# Mutating a minibinder against an Hpt domain protein

The target was an Hpt domain protein from Rhodobacterales.

Target sequence: MIDWARVRELQDEIGADDFGEIVEVFMEEVEAAIGALPDADKGSELEELMHLIKGCAWNLGFRELGKLCAAGEAAAEAGNGGSVDIDAVMQAFEAAQKVFTEGLQEQRVA

Starting binder: QKHFKYEYAGHFLFIFMRRIKRTGKKISEEEVEEILEEVVEEVEEVEDEEEVSRKIFRKMFRKIKERARRKQ

Backbone model:
Amino acid sequence: MIDWARVRELQDEIGADDFGEIVEVFMEEVEAAIGALPDADKGSELEELMHLIKGCAWNLGFRELGKLCAAGEAAAEAGNGGSVDIDAVMQAFEAAQKVFTEGLQEQRVA
Amino acid sequence: QKHFKYEYAGHFLFIFMRRIKRTGKKISEEEVEEILEEVVEEVEEVEDEEEVSRKIFRKMFRKIKERARRKQ
């Protein structure tokens, strides 16, 4: 679900003070992109949104979301954007966000 | 044939520009563009797209943070 080794690498590189703000920025970008998915055309708009979510997911360690968006990007590029399961992408983000937030709270308390 | 580092540098440039405007940090858009060019030259293009994405982000952020620190 979450690649915590990648998360720790990011924390170490960025520093604790900035990490929380960068996470908020990535979450805001993903939320905005996901919110745009229902109205996006199934071609270049979908491809661009999938690419953006993918990049953010990889930096946050959201492995399943990243895989879904990579597949969605490839499908849209190939003219098969109509096959992309938008609900699955949204569900993967919500699940990862919950696990990620809970994991960070436990890390801070411990 | 694809150049992942340019794609991700462009995407993260946009993200950092939004953050700079929101936080009021004293780094100009020109300075962030200079950092993008530096990072693209420094990061080795590899087939692992995810690795390229993470390396680009980390290097850009470190350079931005270092330049912001100099202005304090």
């Amino acid at each position: 679900m979450i690649d915590w080794a990648r998360v720790r690498e990011l924390q170490d590189e960025i520093g604790a003070d900035d990490f929380g703000e960068i996470v908020e920025v990535f979450m805001e970008e993903v939320e905005a992109a996901i919110g745009a998915l229902p109205d996006a055309d199934k071609g270049s708009e979908l491809e661009e949104l999938m690419h953006l979510i993918k990049g953010c997911a990889w930096n946050l360690g959201f492995r399943e979301l990243g895989k879904l968006c990579a597949a969605g990007e490839a499908a849209a590029e190939a003219g098969n954007g109509g096959s992309v399961d938008i609900d699955a992408v949204m569900q993967a983000f919500e699940a990862a966000q919950k696990v990620f937030t809970e994991g960070l709270q436990e890390q801070r308390v411990a | 044939q694809k150049h992942f580092k340019y794609e991700y540098a462009g995407h993260f440039l946009f993200i950092f520009m939004r953050r700079i405007k929101r936080t009021g940090k004293k780094i100009s858009e020109e300075e962030v563009e200079e950092i993008l060019e530096e990072v693209v030259e420094e990061v080795e293009e590899v087939e692992d797209e995810e690795e390229v994405s993470r390396k680009i982000f980390r290097k850009m952020f470190r350079k931005i943070k270092e330049r912001a620190r100099r202005k304090q």

The structures are models, and every verdict on binding comes from a computed assessment of the interface, not an experiment.

## Mutant 1: F12R, R18Y, R58E

In the binder's first helix, Phe12 rested against target Phe26 and Arg18 formed a salt bridge with target Glu29. On its third helix, Arg58 touched target Glu13.

The prediction was about level with the starting design, which was kept. The binder shifted, and neither Arg12 nor Tyr18 held a steady contact. Glu58 paired with target Arg6 but sat near the like charges of Glu9 and Glu13, so gains and losses may have cancelled.

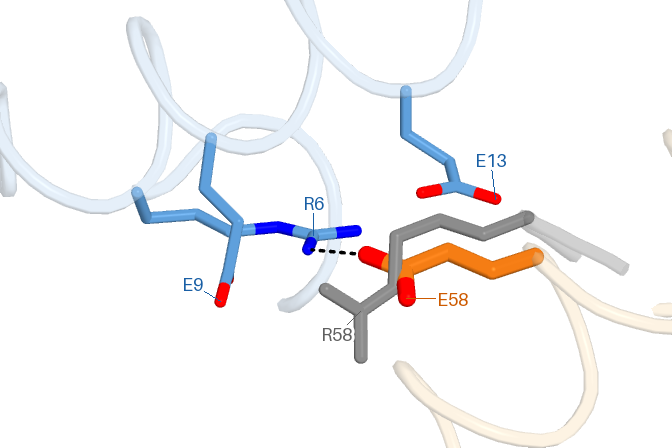
R58E beside target Arg6, Glu9 and Glu13, with the old side chain gray, the new one orange and target residues blue. Throughout, dashed lines are the polar contacts of just the one model drawn; some don't hold up in repeat predictions, and the text doesn't count them.

## Mutant 2: R19W

Binder Arg19, in the first helix, made a salt bridge with target Glu21 and lay against Val25.

The mutant came out ahead in the prediction and became the best design so far. Trp19 covered target Asp18, Glu21 and Ile22, while binder Phe16 also reached Ile22. Burying this partly nonpolar patch under a broad ring was probably worth more than an exposed salt bridge.

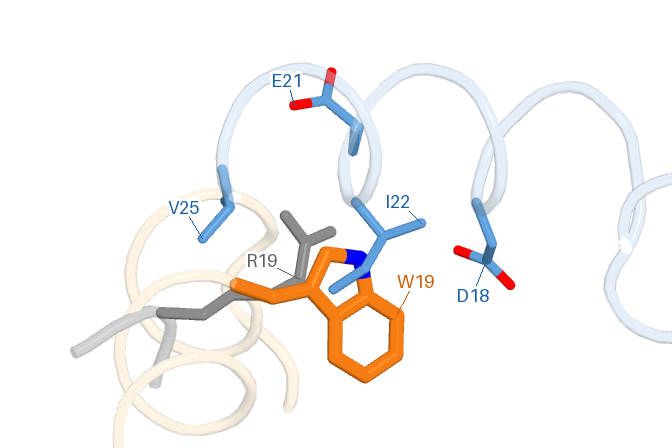
R19W with target Asp18, Glu21, Ile22 and Val25.

## Mutant 3: R22Q, E49Q, F61Q

Binder Arg22 paired with target Glu24 and Glu28, and binder Glu49 with target Lys54. Phe61, on the third helix, nestled against target Ile14, Asp18 and Ile22.

This mutant fell far behind in the prediction and was dropped. It could not be placed reliably on the target, leaving no new contacts to interpret. Removing charge pairs and a hydrophobic anchor together may have been too much.

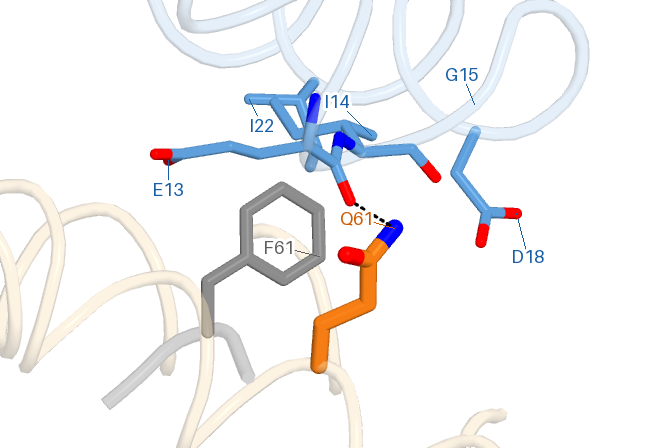
F61Q with target Ile14, Asp18 and Ile22.

## Mutant 4: Y8D, R22W, R54Y

Binder Tyr8 leaned on target His51 and hydrogen-bonded to Lys54, while Arg22 bridged to the target's glutamates. Binder Arg54 lay against the like-charged target Arg6 and bonded to the Trp58 backbone.

The set was predicted to weaken binding and was discarded. Asp8 hydrogen-bonded to target His51, Tyr54 engaged Arg6, Glu9 and Leu10, and Trp22 simply rested on Glu24. Losing the salt bridges at position 22 could have outweighed the new contacts.

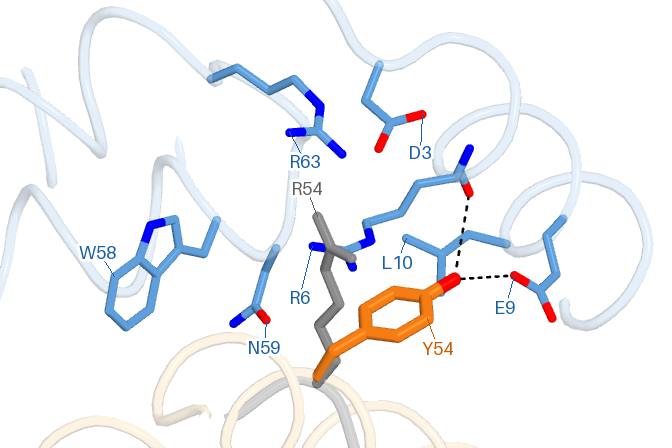
R54Y with target Arg6, Glu9, Leu10 and Trp58.

## Mutant 5: Y8T, R54Q

Here the mutations replaced binder Tyr8, beside target His51 and Lys54, and binder Arg54, beside target Arg6 and Trp58.

Predicted binding hardly moved, so neither was kept. Thr8 only grazed target His51, but binder Phe4 and His11 closed in on it, perhaps compensating. Gln54 preserved the bond to the target's Trp58 backbone and added one to Arg6.

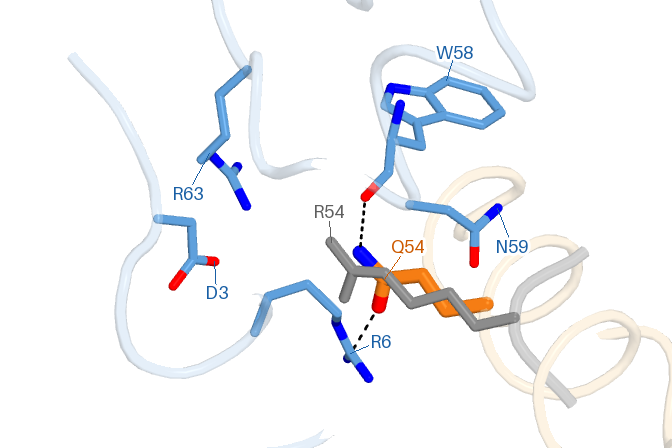
R54Q with target Arg6, Trp58 and Arg63.

## Mutant 6: E7Y, W19N, E50V

Binder Glu7 touched target His51, and Trp19 covered target Asp18, Glu21 and Ile22. Binder Glu50 lay on target Trp58 and paired with Arg63.

The prediction put this mutant behind, and it was set aside. Tyr7 and Val50 retained their packing partners, but the Arg63 salt bridge disappeared and Asn19 reached only target Ile22. The small amide's poorer coverage is a plausible cause, though it was not isolated.

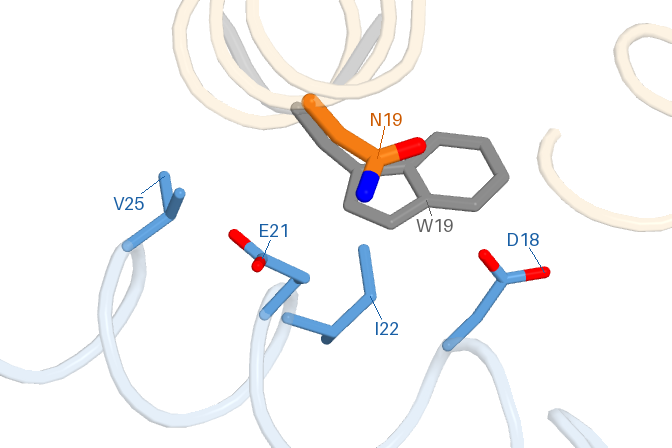
W19N with target Asp18, Glu21 and Ile22.

## Mutant 7: H11D

Binder His11, in the first helix, sat against target Leu52.

Aspartate made no clear difference to the prediction and was not retained. It still touched Leu52 and added a hydrogen bond to target His51. That bond may have only repaid the cost of stripping water from a charged group.

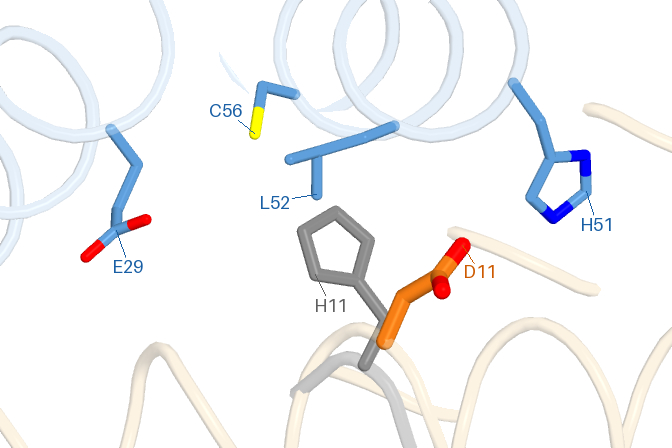
H11D with target His51 and Leu52.

## Mutant 8: Y8T, S53T, F61M

Binder Tyr8 contacted target His51 and Lys54, Ser53 hydrogen-bonded to target Asn59, and Phe61 lay against target Ile14, Asp18 and Ile22.

Together these were predicted to strengthen binding, giving a new best design so far. Thr8 hydrogen-bonded to target His51, Thr53 met Trp58, and Met61 stayed on both isoleucines. Binder Phe4 and His11 also reached target His51, and Phe12 reached Gly55. The helices may have seated better, but no single mutation can take the credit.

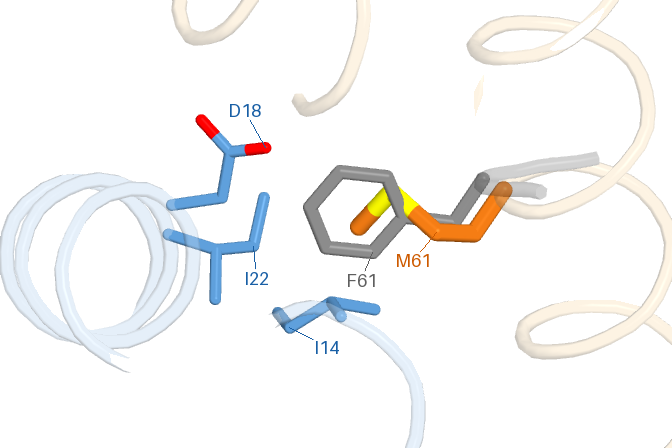
F61M with target Ile14, Asp18 and Ile22.

## Mutant 9: E50M, R54Q, K65F

Binder Glu50 and Arg54 both touched target Trp58. Lys65, further along the third helix, paired with target Asp18 and bonded to the Ile14 backbone.

This combination came out behind in the prediction and was left out. Met50 and Gln54 stayed in contact with target Trp58, but Phe65 merely brushed Asp18, and binder Met61 lost target Ile22. K65F is a reasonable suspect, since a phenyl ring can replace neither of lysine's polar interactions.

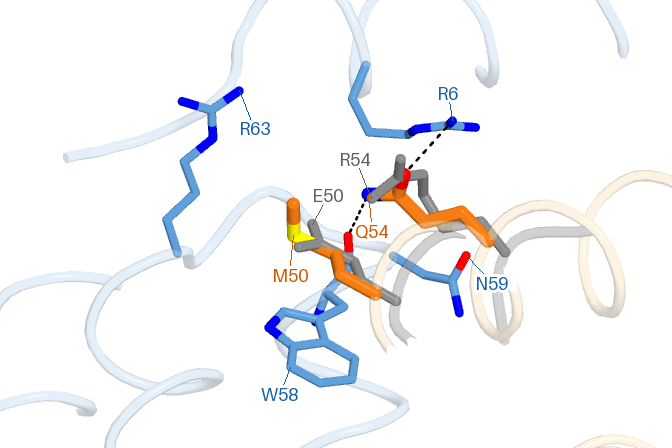
R54Q and E50M with target Arg6, Trp58 and Arg63.

## Mutant 10: W19F, R58L

Besides covering its usual patch, binder Trp19 now hydrogen-bonded to the target's Asp18 backbone. Binder Arg58 paired with target Glu9 and touched Glu13.

The prediction was essentially a tie, and the best design so far stood. Phe19 covered the same patch without the hydrogen bond, while Leu58 spread across target Arg6, Glu9, Leu10 and Glu13. Extra packing may have balanced the lost polar contacts.

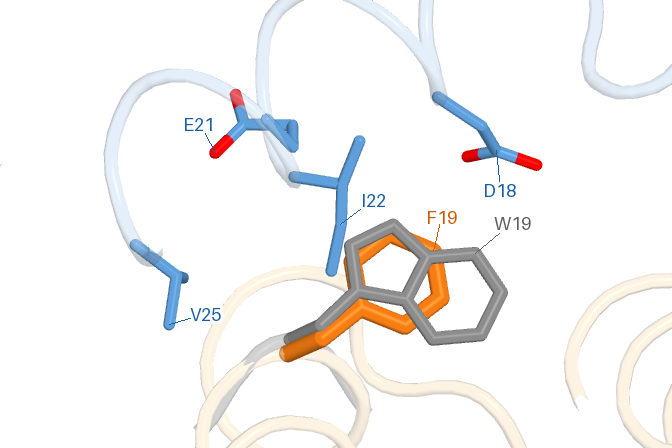
W19F with target Asp18, Glu21 and Ile22.

## Mutant 11: H11D, R18K

Binder His11 now leaned on target His51. Arg18 lay over target Val25 and formed salt bridges with Glu28 and Glu29.

The pair moved ahead in the prediction, and both were carried forward. Asp11 touched target Leu52, and Lys18 kept Val25 and the Glu29 bridge. Binder Phe16 and Arg22 regained target Ile22 and Val25, respectively. H11D alone had been neutral, which hints at R18K or the combination, but that was in an earlier design.

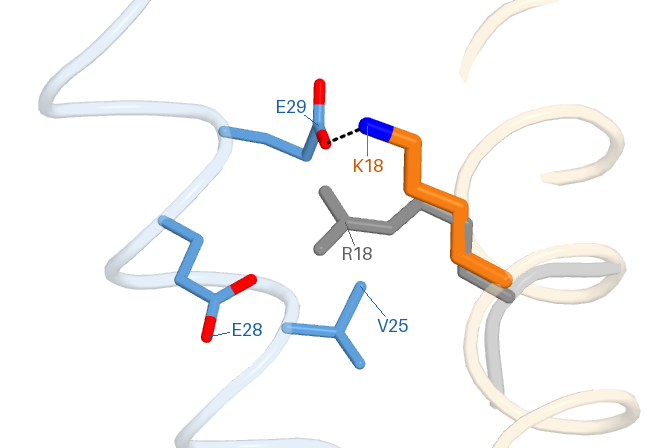
R18K with target Val25, Glu28 and Glu29.

## Mutant 12: E7D, F57Y, R62M

Binder Glu7 touched target His51, and Arg62 paired with target Glu13. Phe57, in the middle of the third helix, sat among target Leu10, Ile22, Phe26 and Asn59.

Predicted binding weakened sharply, and the set was dropped. Tyr57 lost target Leu10 and Ile22, Asp7 scarcely reached His51, and Met62 traded the salt bridge for packing against Glu13 and Ile14. A hydroxyl may fit poorly in that largely nonpolar pocket, though the other losses could also have mattered.

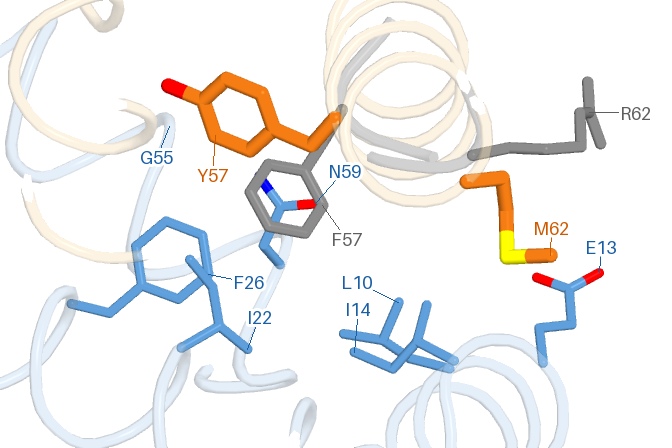
F57Y and R62M with target Leu10, Glu13, Ile22 and Phe26.

## Mutant 13: E7Q, E50M, R58L

Binder Glu7 touched target His51 but sat near the like-charged Glu73. Glu50 rested on target Trp58, and Arg58 paired with target Glu9 and Glu13.

These came out ahead in the prediction and joined the best design so far. Gln7 kept target His51 without the repulsion, Met50 lay on Trp58, and Leu58 contacted Arg6, Glu9, Leu10 and Glu13. Charge relief and nonpolar packing may have added up. E50M and R58L had each appeared in mutants that brought no gain, so context seems important.

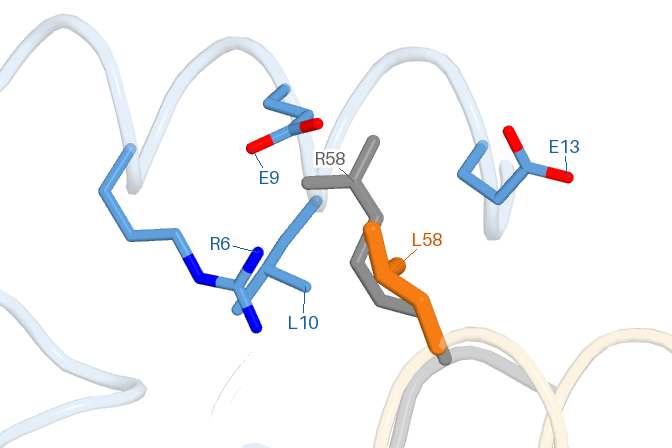
R58L with target Arg6, Glu9, Leu10 and Glu13.

## Mutant 14: W19F, R54Q, I56G

Binder Trp19 covered target Asp18, Glu21 and Ile22. Arg54 now paired with target Asp3 while touching Arg6 and Trp58. Binder Ile56 had no lasting contact with the target.

The mutations were predicted to weaken binding and were not kept. Phe19 lacked the bond to the target's Asp18 backbone, Gln54 lost Asp3, and Gly56 made no steady contact either. Glycine tends to destabilize helices, so it may have loosened the binder itself.

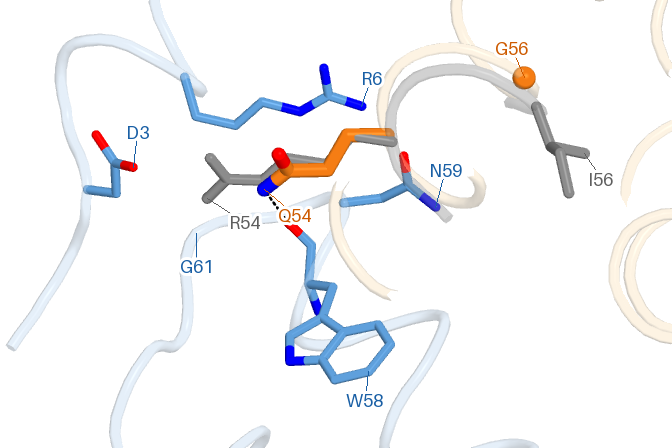
R54Q and I56G with target Asp3, Arg6 and Trp58.

## Mutant 15: R54Q

Binder Arg54 had a mixed environment, attracted to target Asp3 but close to the positive Arg6 and Arg63.

Glutamine left the prediction about unchanged, so arginine stayed. Gln54 still contacted target Arg6 and the Trp58 backbone, and losing the attraction and repulsion together probably evened out. This points to W19F, I56G or their combination with R54Q as the trouble in mutant 14.

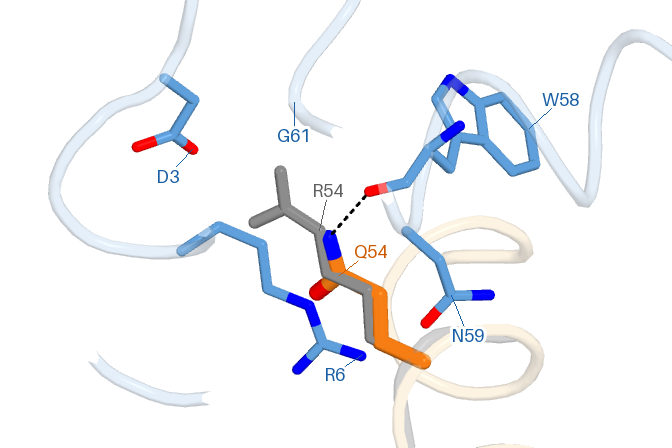
R54Q with target Asp3, Arg6 and Trp58.

## Mutant 16: F12I, F14Y, K25R

Binder Phe12 lay over target Gly55, and Phe14 touched target Glu29. Lys25, in the loop after the first helix, paired with target Asp18.

The prediction placed this mutant far behind, and it was discarded. Tyr14 gained a hydrogen bond to target Glu29 and Arg25 a bridge to Glu21. However, Ile12 held no steady contact, and binder Phe4, Gln7 and Thr8 all lost target His51. That end of the helix may have been unseated.

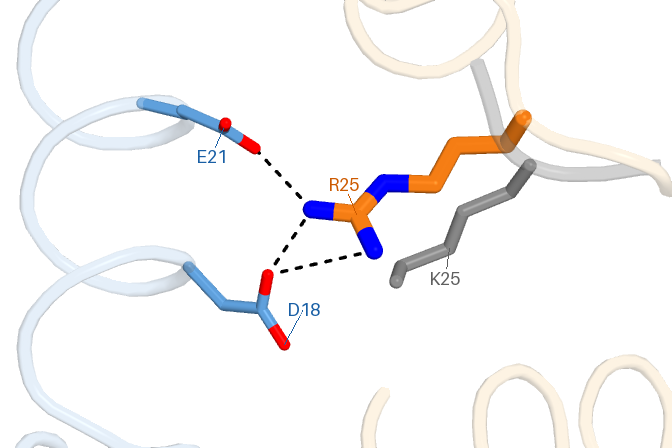
K25R with target Asp18 and Glu21.

## Mutant 17: Q7I, F12S, M50I

Binder Gln7, Phe12 and Met50 rested against target His51, Gly55 and Trp58, respectively.

A large loss of binding was predicted, so none was kept. Ile50 stayed on target Trp58, but Ile7 hardly touched His51, Ser12 had no stable partner, and binder Phe4 and Thr8 lost His51. Phe12's ring may help seat the helix over the exposed surface at glycine. It was never mutated alone, though, and mutant 1 tolerated its loss in a shifted pose.

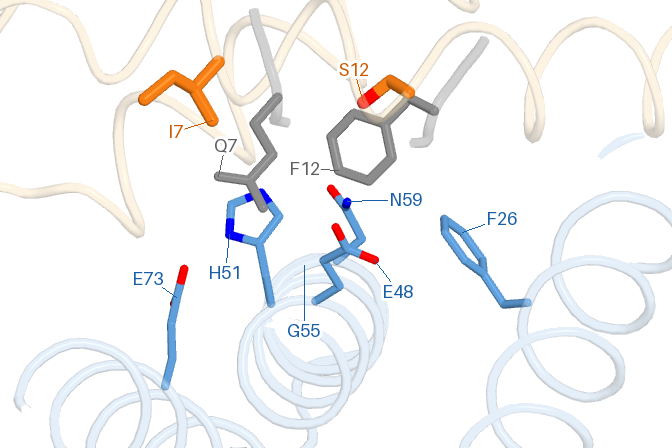
Q7I and F12S with target Phe26, His51 and Gly55.

## Mutant 18: F57L

Binder Phe57 occupied the pocket formed by target Leu10, Ile22, Phe26 and Asn59.

This single mutation put the design far behind in the prediction, and phenylalanine stayed. Leu57 no longer reached target Ile22, and binder Arg54 lost target Asp3. Hydrophobicity alone was apparently insufficient. Together with the tyrosine in mutant 12, this suggests that the pocket needs phenylalanine's particular size and shape.

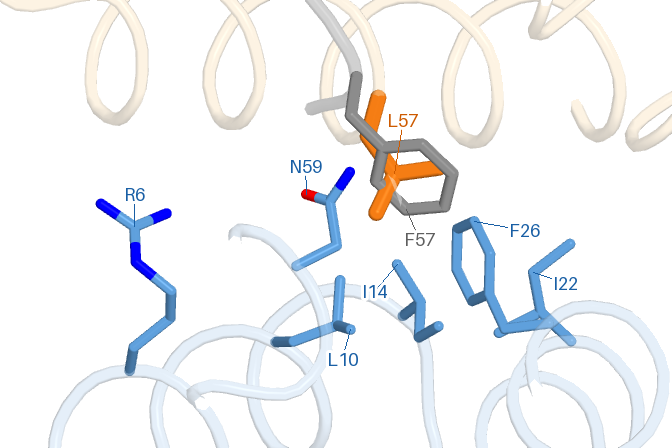
F57L with target Leu10, Ile22, Phe26 and Asn59.

## Mutant 19: Q7N, F57L, R62K

Binder Gln7 touched target His51, Phe57 filled the pocket beside target Phe26, and Arg62 paired with target Glu13.

Binding was predicted to weaken greatly, and the mutant was dropped. Lys62 preserved its salt bridge, Asn7 only skimmed target His51, and Leu57 again missed Ile22. F57L alone had caused a large drop, so it probably accounts for much of this one.

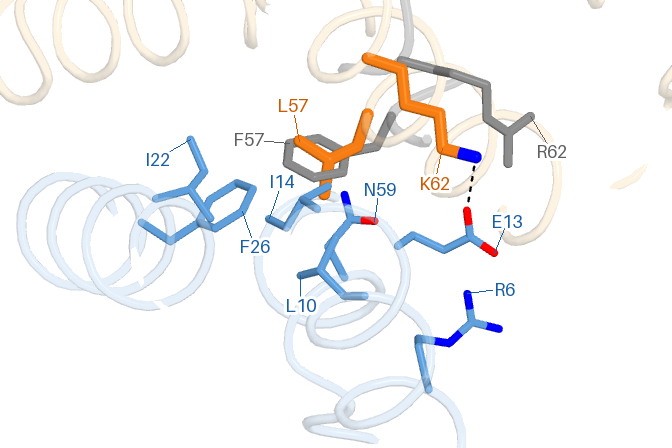
F57L and R62K with target Leu10, Glu13, Ile22 and Phe26.

## What the predictions favor for this target

Mutant 13 was the best design overall, with a confidently modelled interface and a large predicted gain over the start. It carried E7Q, Y8T, H11D, R18K, R19W, E50M, S53T, R58L and F61M.

Final binder: QKHFKYQTAGDFLFIFMKWIKRTGKKISEEEVEEILEEVVEEVEEVEDEMEVTRKIFLKMMRKIKERARRKQ

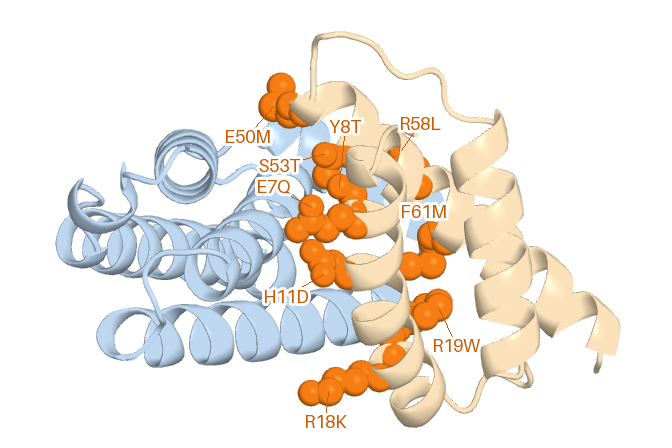
The final complex, with the target pale blue, the binder pale orange and the side chains that differ from the start as orange spheres.

The predictions favor a nonpolar center carried by the binder's first and third helices. The clearest preferences are phenylalanine at binder position 57, among target Leu10, Ile22 and Phe26, and a broad aromatic at 19, over target Ile22. Evidence from combined mutations also supports Phe12 over target Gly55, Met50 and Thr53 against Trp58, Leu58 beside Leu10, and Met61 against Ile14 and Ile22.

Around that center, the favored design keeps positive side chains at binder positions 18, 22, 25, 62 and 65, facing the target's acidic residues. Neutral polar side chains at 7 and 8 meet target His51, and position 54 accepts arginine or glutamine.

The predictions argue most firmly against leucine at binder position 57. More tentatively, they disfavor tyrosine there, a small polar residue at 19, isoleucine or serine at 12, glycine at 56, and stripping several of the surrounding salt bridges along with a nonpolar anchor.